Ranking nanobody variants against a PH domain-containing protein

The target is a PH domain-containing protein, with this sequence: MSLDVYIKSKKKEEDREWVANITHNMNKMAQRIFVSENKETLYDYVWRPEELGREIDTDEMKNVLTKGICIMISKRKSLLKYEPENGWGSYDSFLKFLIKYKEACEDHPGYIIEASR

The binder is a nanobody, numbered sequentially along its chain, and its starting sequence is: EVQLVESGGGVVQPGRSLRLSCAASGFKIRDNYMHWVRQAPGKGLEWIGNISYGGNTSYNPSLKSLVTISRDDSTNTLYLQMNSLRAEDTAIYYCARMFDGPDGGFYWGKGTLVTVSS

The two are predicted to dock like this:
């Protein structure tokens, strides 16, 4: 099973754009990456943005993903131990996903995030 | 056959500027996300920023005002301009290629050492 992430315009609700897909096997790695002062994780934003109690837009998600990328790189050694043992997903594929997602957010300011599990 | 060779490192005085180069071969820089990353002595890696296919740049917020990433597609070379260097900027500077593919991969250069010292 995997996560699909979309962005959609507030003006054209049916006009959503698929951004990227990532395996759920990356959940444990994402849960180790703290991106807020309230100890919210990259997993909370990327997999469960609707559970944060507010609408998450591309401007906020861009900042979250940037912090996530910084942490991924700075803690690479410790995060490699959370790579899936079955080979479905990797540190490199997750970092690539975060960067592509950040780019989509940068290119579409003011859009709304949608995660589909 | 893919190679990334960083150059332009060395000893530089605080307050000065320095431009690093990353010569790429085996692929076209313009078709890839290209990154700069650094590692200070005894520290973890620190992402500096990237340049996208379309030439858009994105930066680590803590470094944004001090650095500029650019590329020259005709020479297949990535650049990092660093200004107002401080002792804390002493690090090995790496360029990295992110390439598209089902495996989602990164290829890292060998790095070039920058020492900021009076």
């Amino acid at each position: 099973m995997s996560l699909d992430v979309y962005i959609k315009s507030k003006k054209k609700e049916e006009d959503r754009e698929w951004v990227a897909n990532i395996t759920h096997n990356m959940n444990k790695m994402a849960q180790r990456i703290f991106v807020s002062e309230n100890k919210e994780t990259l997993y909370d934003y990327v997999w469960r943005p609707e559970e944060l109690g507010r609408e998450i837009d591309t401007d906020e998600m861009k900042n979250v993903l940037t912090k996530g990328i910084c942490i991924m790189i700075s803690k690479r050694k410790s995060l490699l131990k959370y790579e899936p043992e079955n080979g479905w997903g990797s540190y490199d594929s997750f970092l690539k996903f975060l960067i592509k997602y950040k780019e989509a957010c940068e290119d579409h300011p003011g859009y709304i995030i949608e995660a589909s599990r | 056959e893919v190679q990334l060779v960083e150059s332009g490192g060395g000893v530089v005085q605080p307050g000065r500027s320095l431009r690093l180069s990353c010569a790429a071969s085996g692929f076209k820089i313009r078709d890839n996300y290209m990154h700069w990353v650094r590692q200070a002595p005894g520290k973890g890696l620190e992402w500096i920023g990237n340049i996208s296919y379309g030439g858009n740049t994105s930066y680590n917020p803590s470094l944004k005002s001090l650095v500029t990433i650019s590329r020259d597609d005709s020479t297949n070379t990535l650049y990092l301009q660093m200004n107002s260097l401080r002792a804390e900027d002493t690090a090995i500077y790496y360029c990295a290629r992110m390439f598209d593919g089902p495996d989602g991969g990164f290829y890292w250069g060998k790095g070039t050492l920058v020492t900021v010292s009076s």

All structures and binding effects here are computed predictions, and none has been tested experimentally.

The first design puts serine in place of Tyr33 in the binder's CDR1, and predicted binding improves greatly. The tyrosine lies against target Ile99 and Glu103 and hydrogen-bonds to the glutamate. Serine keeps that bond without the ring. Nearby, binder Asn50 gains hydrogen bonds to target Lys102 and Glu103 and binder Ser52 settles against Glu103, although binder Phe106 loses contact with target Asp92. A reasonable inference is that the ring keeps CDR2 from seating on the target helix. This design becomes the current lead.

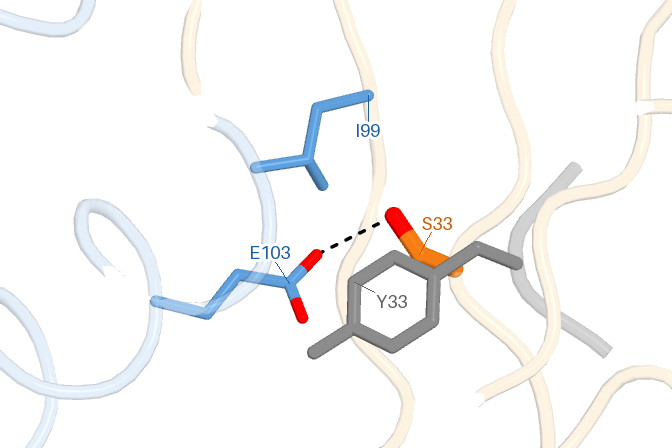
Serine in place of binder Tyr33, with the old side chain in gray, the new one in orange, and target Ile99 and Glu103 in blue. Each close-up shows one of several predicted models, with close polar atoms joined by dashes; only those that persist from model to model count as bonds in the text.

The variant with leucine in place of Phe99, in CDR3, is predicted to engage the target about as strongly as the current lead does. Phenylalanine only grazes target Lys96, while leucine hydrogen-bonds to it through the backbone, which needs no particular side chain. Next door, binder Asp100 loses its packing and salt bridge with target Lys100. These changes may offset each other or simply matter little. Phe99 stays.

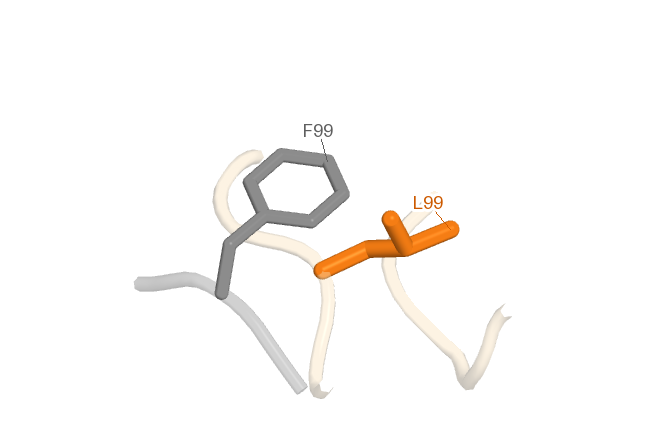
Leucine in place of binder Phe99, with no target residue close enough to be drawn.

With alanine in place of Gly104, also in CDR3, the nanobody is expected to be an inferior binder. Glycine makes only glancing contact with target Lys96, whereas alanine rests against target Asp92 and Ser93, and binder Asp100 stops packing against target Lys100. A methyl group has no hydrogen bond to offer an aspartate or a serine, so it may shield them from water without compensation. The substitution is dropped.

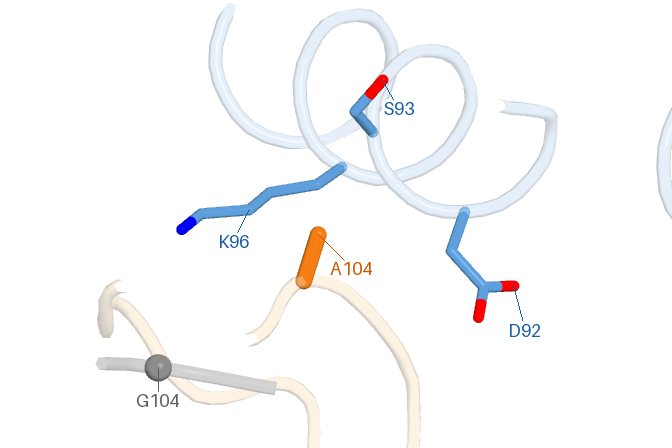
Alanine in place of binder Gly104, with the old binder laid onto the new pose and target Asp92, Ser93 and Lys96 drawn.

Predicted binding improves with lysine in place of Gly104. The lysine only brushes target Asp92 and Lys96, and binder Asp100 again loses its packing against target Lys100, so that loss is unlikely to explain alanine's result. The contacts show no clear source for the gain, though a flexible, positive side chain near the acidic Asp92 is plausibly favorable even without a salt bridge. Lys104 joins the current lead.

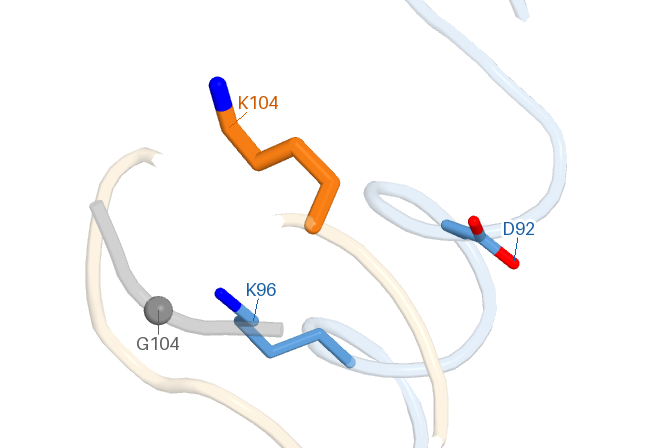
Lysine in place of binder Gly104, with the old binder laid onto the new pose and target Asp92 and Lys96 drawn.

A design with arginine in place of Gly54, in CDR2, is modeled as engaging the target more strongly than the current lead. Glycine has no consistent contact here. Arginine reaches target Asp107, lies against it and forms a salt bridge. Asp107 belongs to an acidic stretch of helix along with target Glu103 and Glu106, so a long, positive side chain is a natural complement. Arg54 is carried forward.

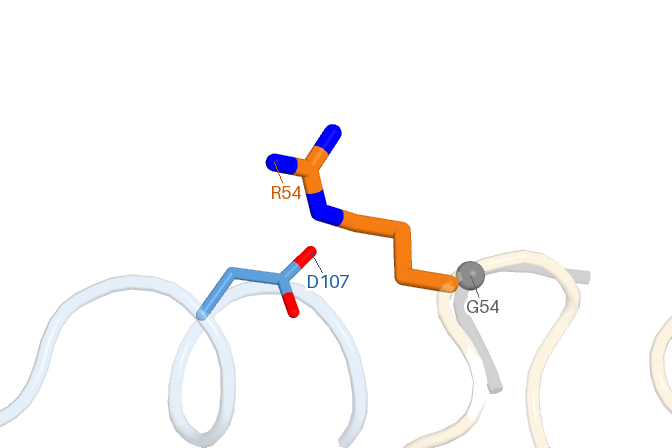
Arginine in place of binder Gly54, shown with target Asp107.

With arginine in place of Ser52 in CDR2, plus leucine in place of Phe99 and glycine in place of Lys104 in CDR3, the nanobody is predicted to be a poorer binder. Arg52 keeps serine's contact with target Glu103 and adds salt bridges to Glu106 and Asp107. Position 99 has a backbone hydrogen bond to target Lys96 both before and after. Lys104, which in the current lead rests on target Asp92, gives way to a glycine whose backbone bonds to Lys96.

Elsewhere, binder Leu45, Pro61 and Phe106 gain contact with target Ile73, Thr66 and Lys96, respectively. However, the hydrogen bonds from binder Ser33 to target Glu103 and from binder Asn50 to target Lys102 disappear, as does the contact of binder Trp47 with target Thr66. The disturbed polar network or the removal of Lys104 could outweigh the new salt bridges, but no single substitution can be blamed. None is kept.

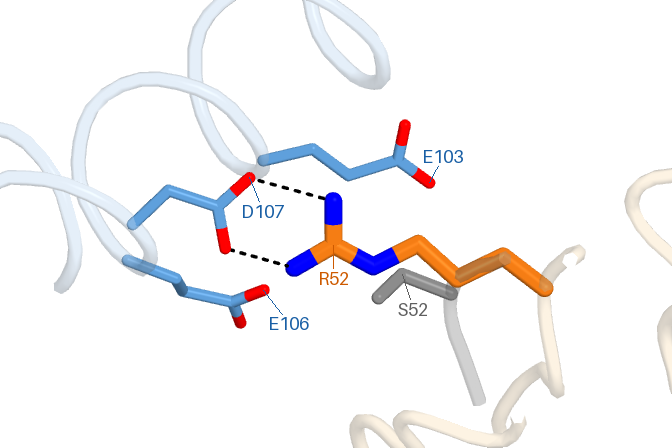
Arginine in place of binder Ser52, shown with target Glu103, Glu106 and Asp107.

Computed binding deteriorates sharply with asparagine in place of Ser52 as the only change. Both residues sit against target Glu103, and no other contact shifts, so the contacts do not explain the drop. The amide may fit this spot less well than a small hydroxyl, but that is conjecture. The current lead keeps Ser52.

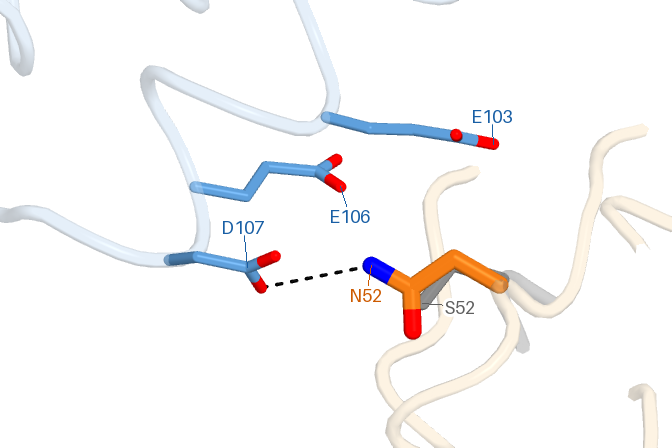
Asparagine in place of binder Ser52, shown with target Glu103, Glu106 and Asp107.

The variant with threonine in place of Ser52 is predicted to engage the target far less strongly than the current lead. Threonine retains both a hydroxyl and the contact with target Glu103. In the framework, binder Leu45 gains contact with target Ile73 while binder Trp47 loses target Thr66. That hints that the branched side chain shifts how the nanobody sits, though it hardly accounts for so large a penalty. Even a conservative substitution can be costly, and serine stays.

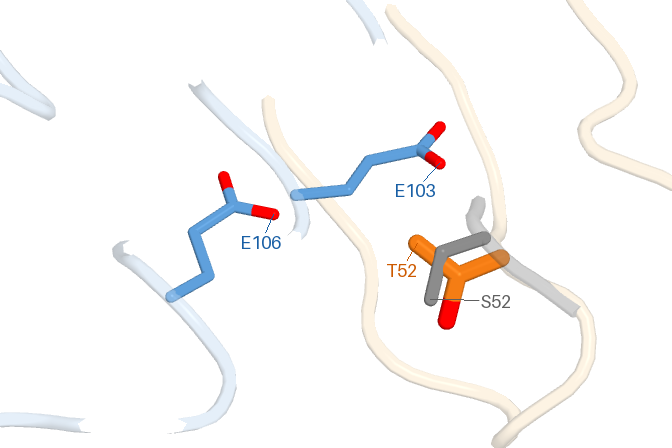
Threonine in place of binder Ser52, shown with target Glu103 and Glu106.

With valine in place of Lys104 in CDR3, the design is expected to be a weaker binder. Lysine lies against target Asp92, while valine presses on both Asp92 and Ser93, just as alanine does. Together these results suggest that this polar patch is a poor partner for a small hydrophobic group, and valine also gives up the positive charge. Lys104 is retained.

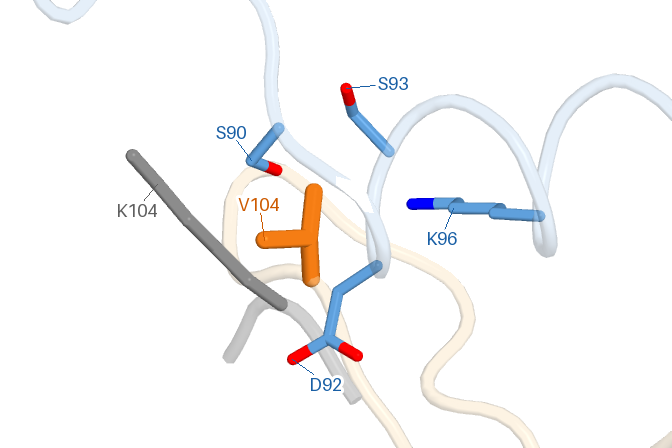
Valine in place of binder Lys104, shown with target Ser90, Asp92, Ser93 and Lys96.

The next design has serine in place of Tyr53 in CDR2, with leucine in place of Met98 and glutamate in place of Gly101 in CDR3, and predicted binding improves. Position 53 has no lasting target contact either way. Leu98 sits against target Lys96 and Ile99 as methionine does, and Glu101 turns a marginal contact with Lys96 into a backbone hydrogen bond. Leucine may fill the same space with less flexibility to lose, and glutamate may suit the nearby positive charge, although no salt bridge appears. The credit cannot be divided, and all three enter the current lead.

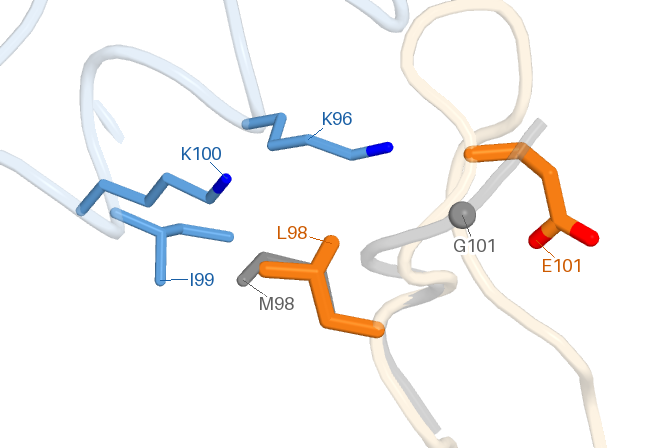
Leucine in place of binder Met98 and glutamate in place of binder Gly101, shown with target Lys96, Ile99 and Lys100.

The variant with phenylalanine in place of Ser33, in CDR1, is computed to engage the target much less strongly than the current lead. Serine hydrogen-bonds to target Glu103, but the variant cannot be placed reliably on the target, so its contacts are unknown. Phenylalanine restores the bulk of the original tyrosine without a hydroxyl, which supports the inference that an aromatic ring is unwelcome here. Ser33 stays.

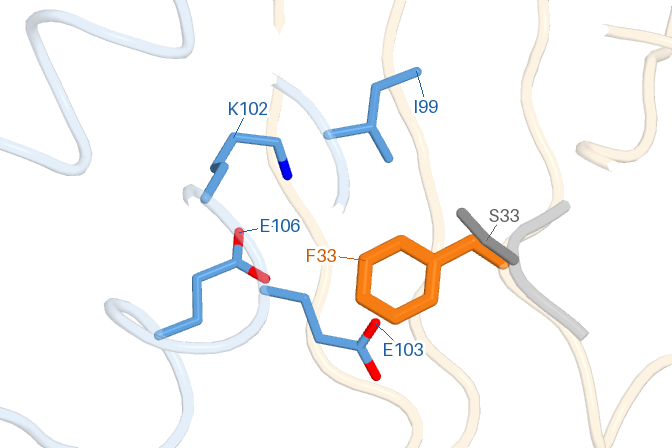
Phenylalanine in place of binder Ser33, shown with target Ile99, Lys102, Glu103 and Glu106.

With leucine in place of Phe106 in CDR3, the nanobody is predicted to be a roughly equivalent binder. Phenylalanine touches target Leu95 and Ile99, while the smaller leucine reaches only Leu95. Binder Asp100 also gains a backbone hydrogen bond to target Lys96. Either hydrophobic side chain seems adequate on this nonpolar patch, and the current lead keeps Phe106.

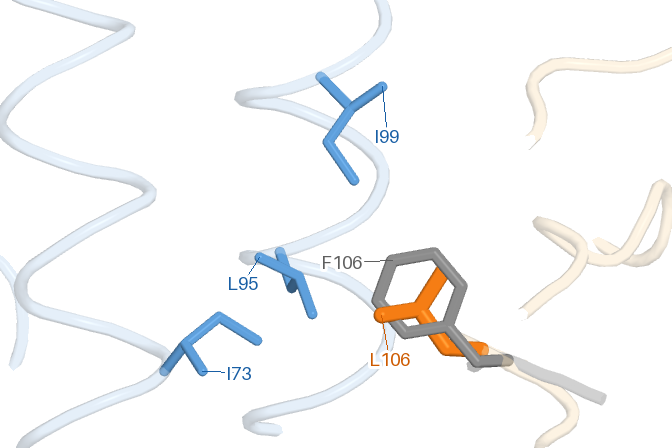
Leucine in place of binder Phe106, shown with target Ile73, Leu95 and Ile99.

Modeled binding remains comparable with lysine in place of Asp100 in CDR3. In the starting design this aspartate forms salt bridges with target Lys96 and target Lys100, but in the current lead it only skims Lys96, and its replacement does the same. Tolerance of a charge reversal suggests that the side chain contributes little in this background. Asp100 is left as it is.

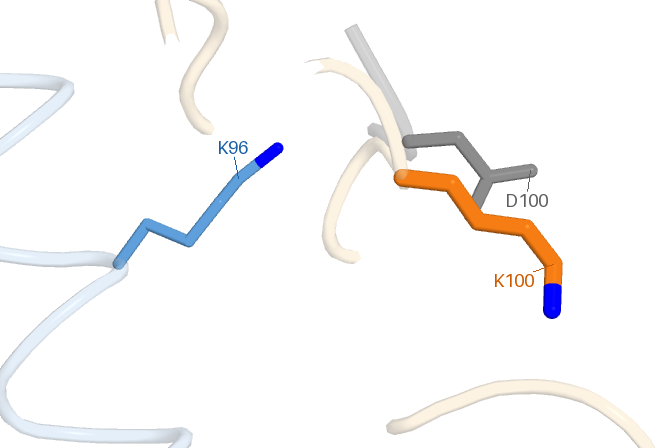
Lysine in place of binder Asp100, shown with target Lys96.

A design with glutamine in place of His35, in CDR1, is predicted to hold the target far more weakly than the current lead. Histidine sits against target Ile99, which glutamine scarcely reaches, and binder Trp47 loses its contact with target Thr66. The flat, rigid ring probably provides a packing surface that a flexible amide cannot, and it may also help position the tryptophan. His35 is retained.

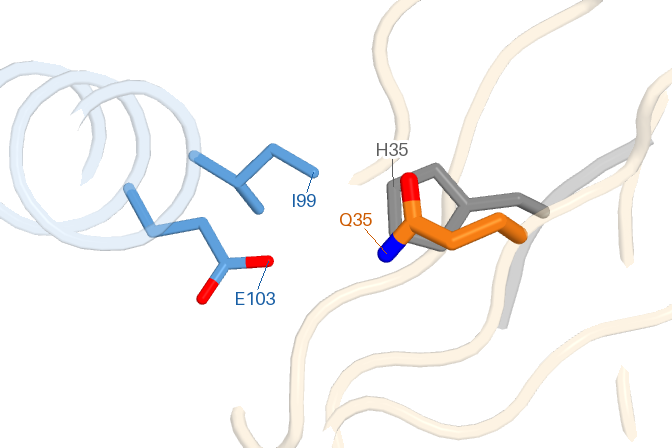
Glutamine in place of binder His35, shown with target Ile99 and Glu103.

With glycine in place of Arg54 in CDR2, the nanobody is expected to be an inferior binder. The packing and salt bridge with target Asp107 both vanish, and glycine supplies nothing in return. This reversal agrees with the earlier result at the position and indicates that the arginine still matters after the changes at binder positions 53, 98 and 101. Arg54 stays.

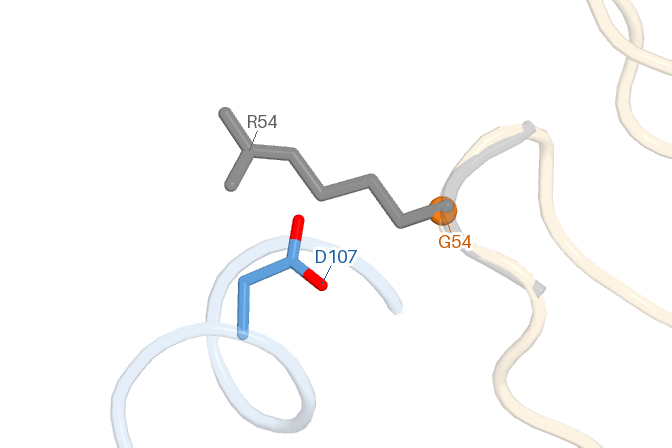
Glycine in place of binder Arg54, shown with target Asp107.

Another design combines histidine in place of Asn56 and histidine in place of Ser58, both in CDR2, with asparagine in place of Pro102 in CDR3, and predicted binding deteriorates severely. In the current lead, Asn56 rests on target Glu106 and hydrogen-bonds to Asp107. Ser58 lies against target Lys102 and hydrogen-bonds to it and to Glu106, while Pro102 only grazes target Ser93 and Lys96. The variant yields no dependable bound structure to compare. The rings could disrupt the CDR2 hydrogen bonds, or losing proline could loosen CDR3, but these effects cannot be separated. The set is discarded.

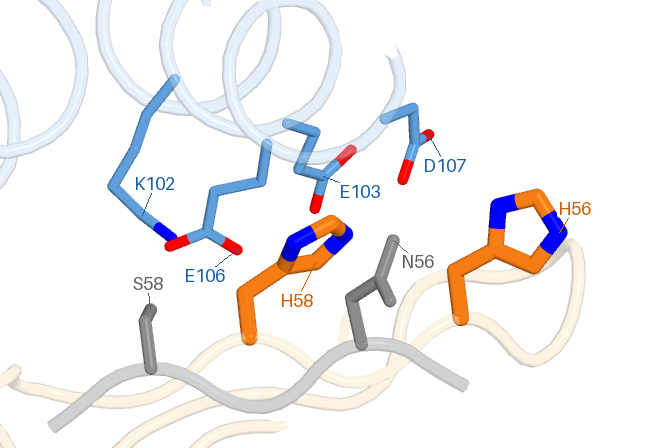
Histidines in place of binder Ser58 and Asn56, shown with target Lys102, Glu103, Glu106 and Asp107.

The variant with arginine in place of Asn56 is modeled as engaging the target about as strongly as the current lead. Arginine lies along target Glu106 and Asp107 and replaces the hydrogen bond to Asp107 with a salt bridge. Binder Asp100 gains a backbone hydrogen bond to target Lys96, but binder Arg54 stops packing against Asp107. The two arginines may be competing for the same aspartate, leaving little net benefit. Asn56 is kept.

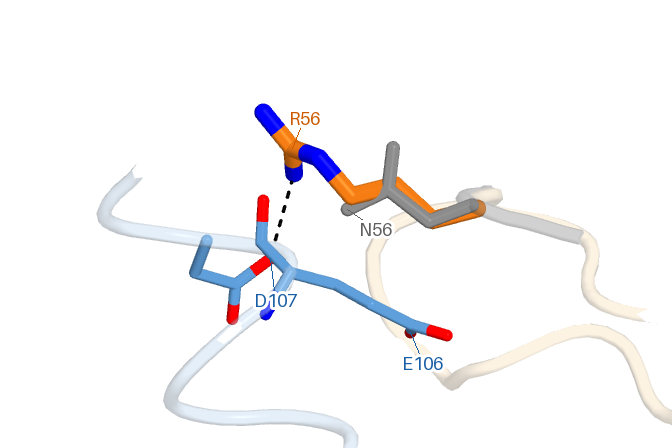
Arginine in place of binder Asn56, shown with target Glu106 and Asp107.

With serine in place of Asn50 in CDR2, the design is predicted to be a comparable binder. Asparagine hydrogen-bonds to target Lys102 and Glu103, whereas the shorter serine hardly reaches Lys102. The contacts alone would suggest a loss, so perhaps those bonds are worth little more than the bonds to water that could replace them. Asn50 remains.

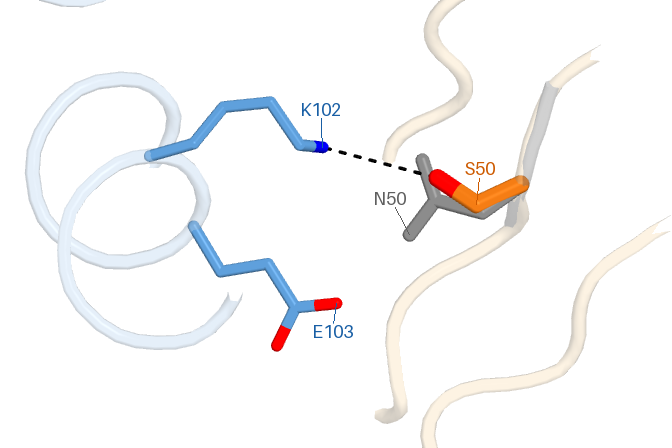
Serine in place of binder Asn50, shown with target Lys102 and Glu103.

The best design overall differs from the start by carrying Ser33, Ser53, Arg54, Leu98, Glu101 and Lys104. It is predicted to bind far better than the starting nanobody, and its interface is modeled with confidence. Its sequence is: EVQLVESGGGVVQPGRSLRLSCAASGFKIRDNSMHWVRQAPGKGLEWIGNISSRGNTSYNPSLKSLVTISRDDSTNTLYLQMNSLRAEDTAIYYCARLFDEPDKGFYWGKGTLVTVSS

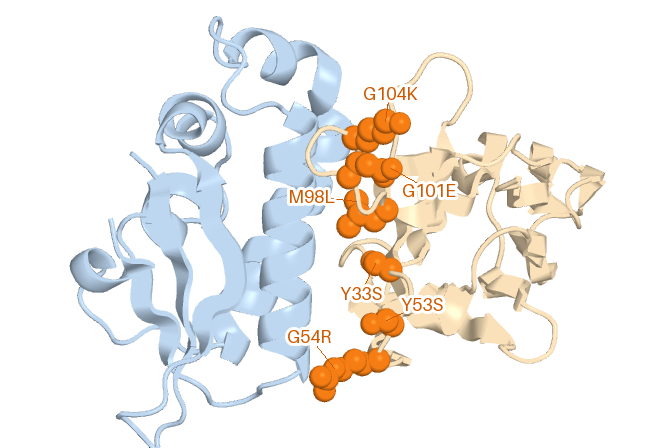
The whole final complex, with the target in pale blue, the binder in pale orange, and the side chains that differ from the start as orange spheres.

Against the target's charged helical face of Lys102, Glu103, Glu106 and Asp107, the predictions favor compact polar side chains together with a long, positive one. That means serine at binder positions 33 and 52, and arginine at 54 to pair with target Asp107. Binder Asn50, Asn56 and Ser58 complete the hydrogen-bond network. Serine is tolerated at 50 and arginine at 56, while Ser58 is never varied alone.

The nonpolar part of the interface centers on target Ile99, which meets binder His35, Leu98 and Phe106. Here the predictions favor keeping the histidine ring and accept either phenylalanine or leucine at 106. Leu98 is supported only as a package with Ser53 and Glu101. In the binder's framework, Trp47 covers target Thr66, Ile69, Cys70 and Ile73, and Asn60 touches Cys70, although neither is varied. CDR3 holds target Lys96 through backbone hydrogen bonds from positions 99, 101 and 104, and target Asp92 through one from Gly105. Lysine is the preferred residue among those tried at 104, while 99 and 100 appear permissive.

The predictions argue against aromatic rings at binder position 33, asparagine or threonine at 52, glutamine at 35, glycine at 54, and alanine or valine at 104. They also disfavor histidines at 56 and 58 combined with asparagine at 102, and arginine at 52 combined with leucine at 99 and glycine at 104. Extra contacts and salt bridges do not reliably improve predicted binding to this target, so the safer course is to preserve the fit of the small residues along its acidic helix.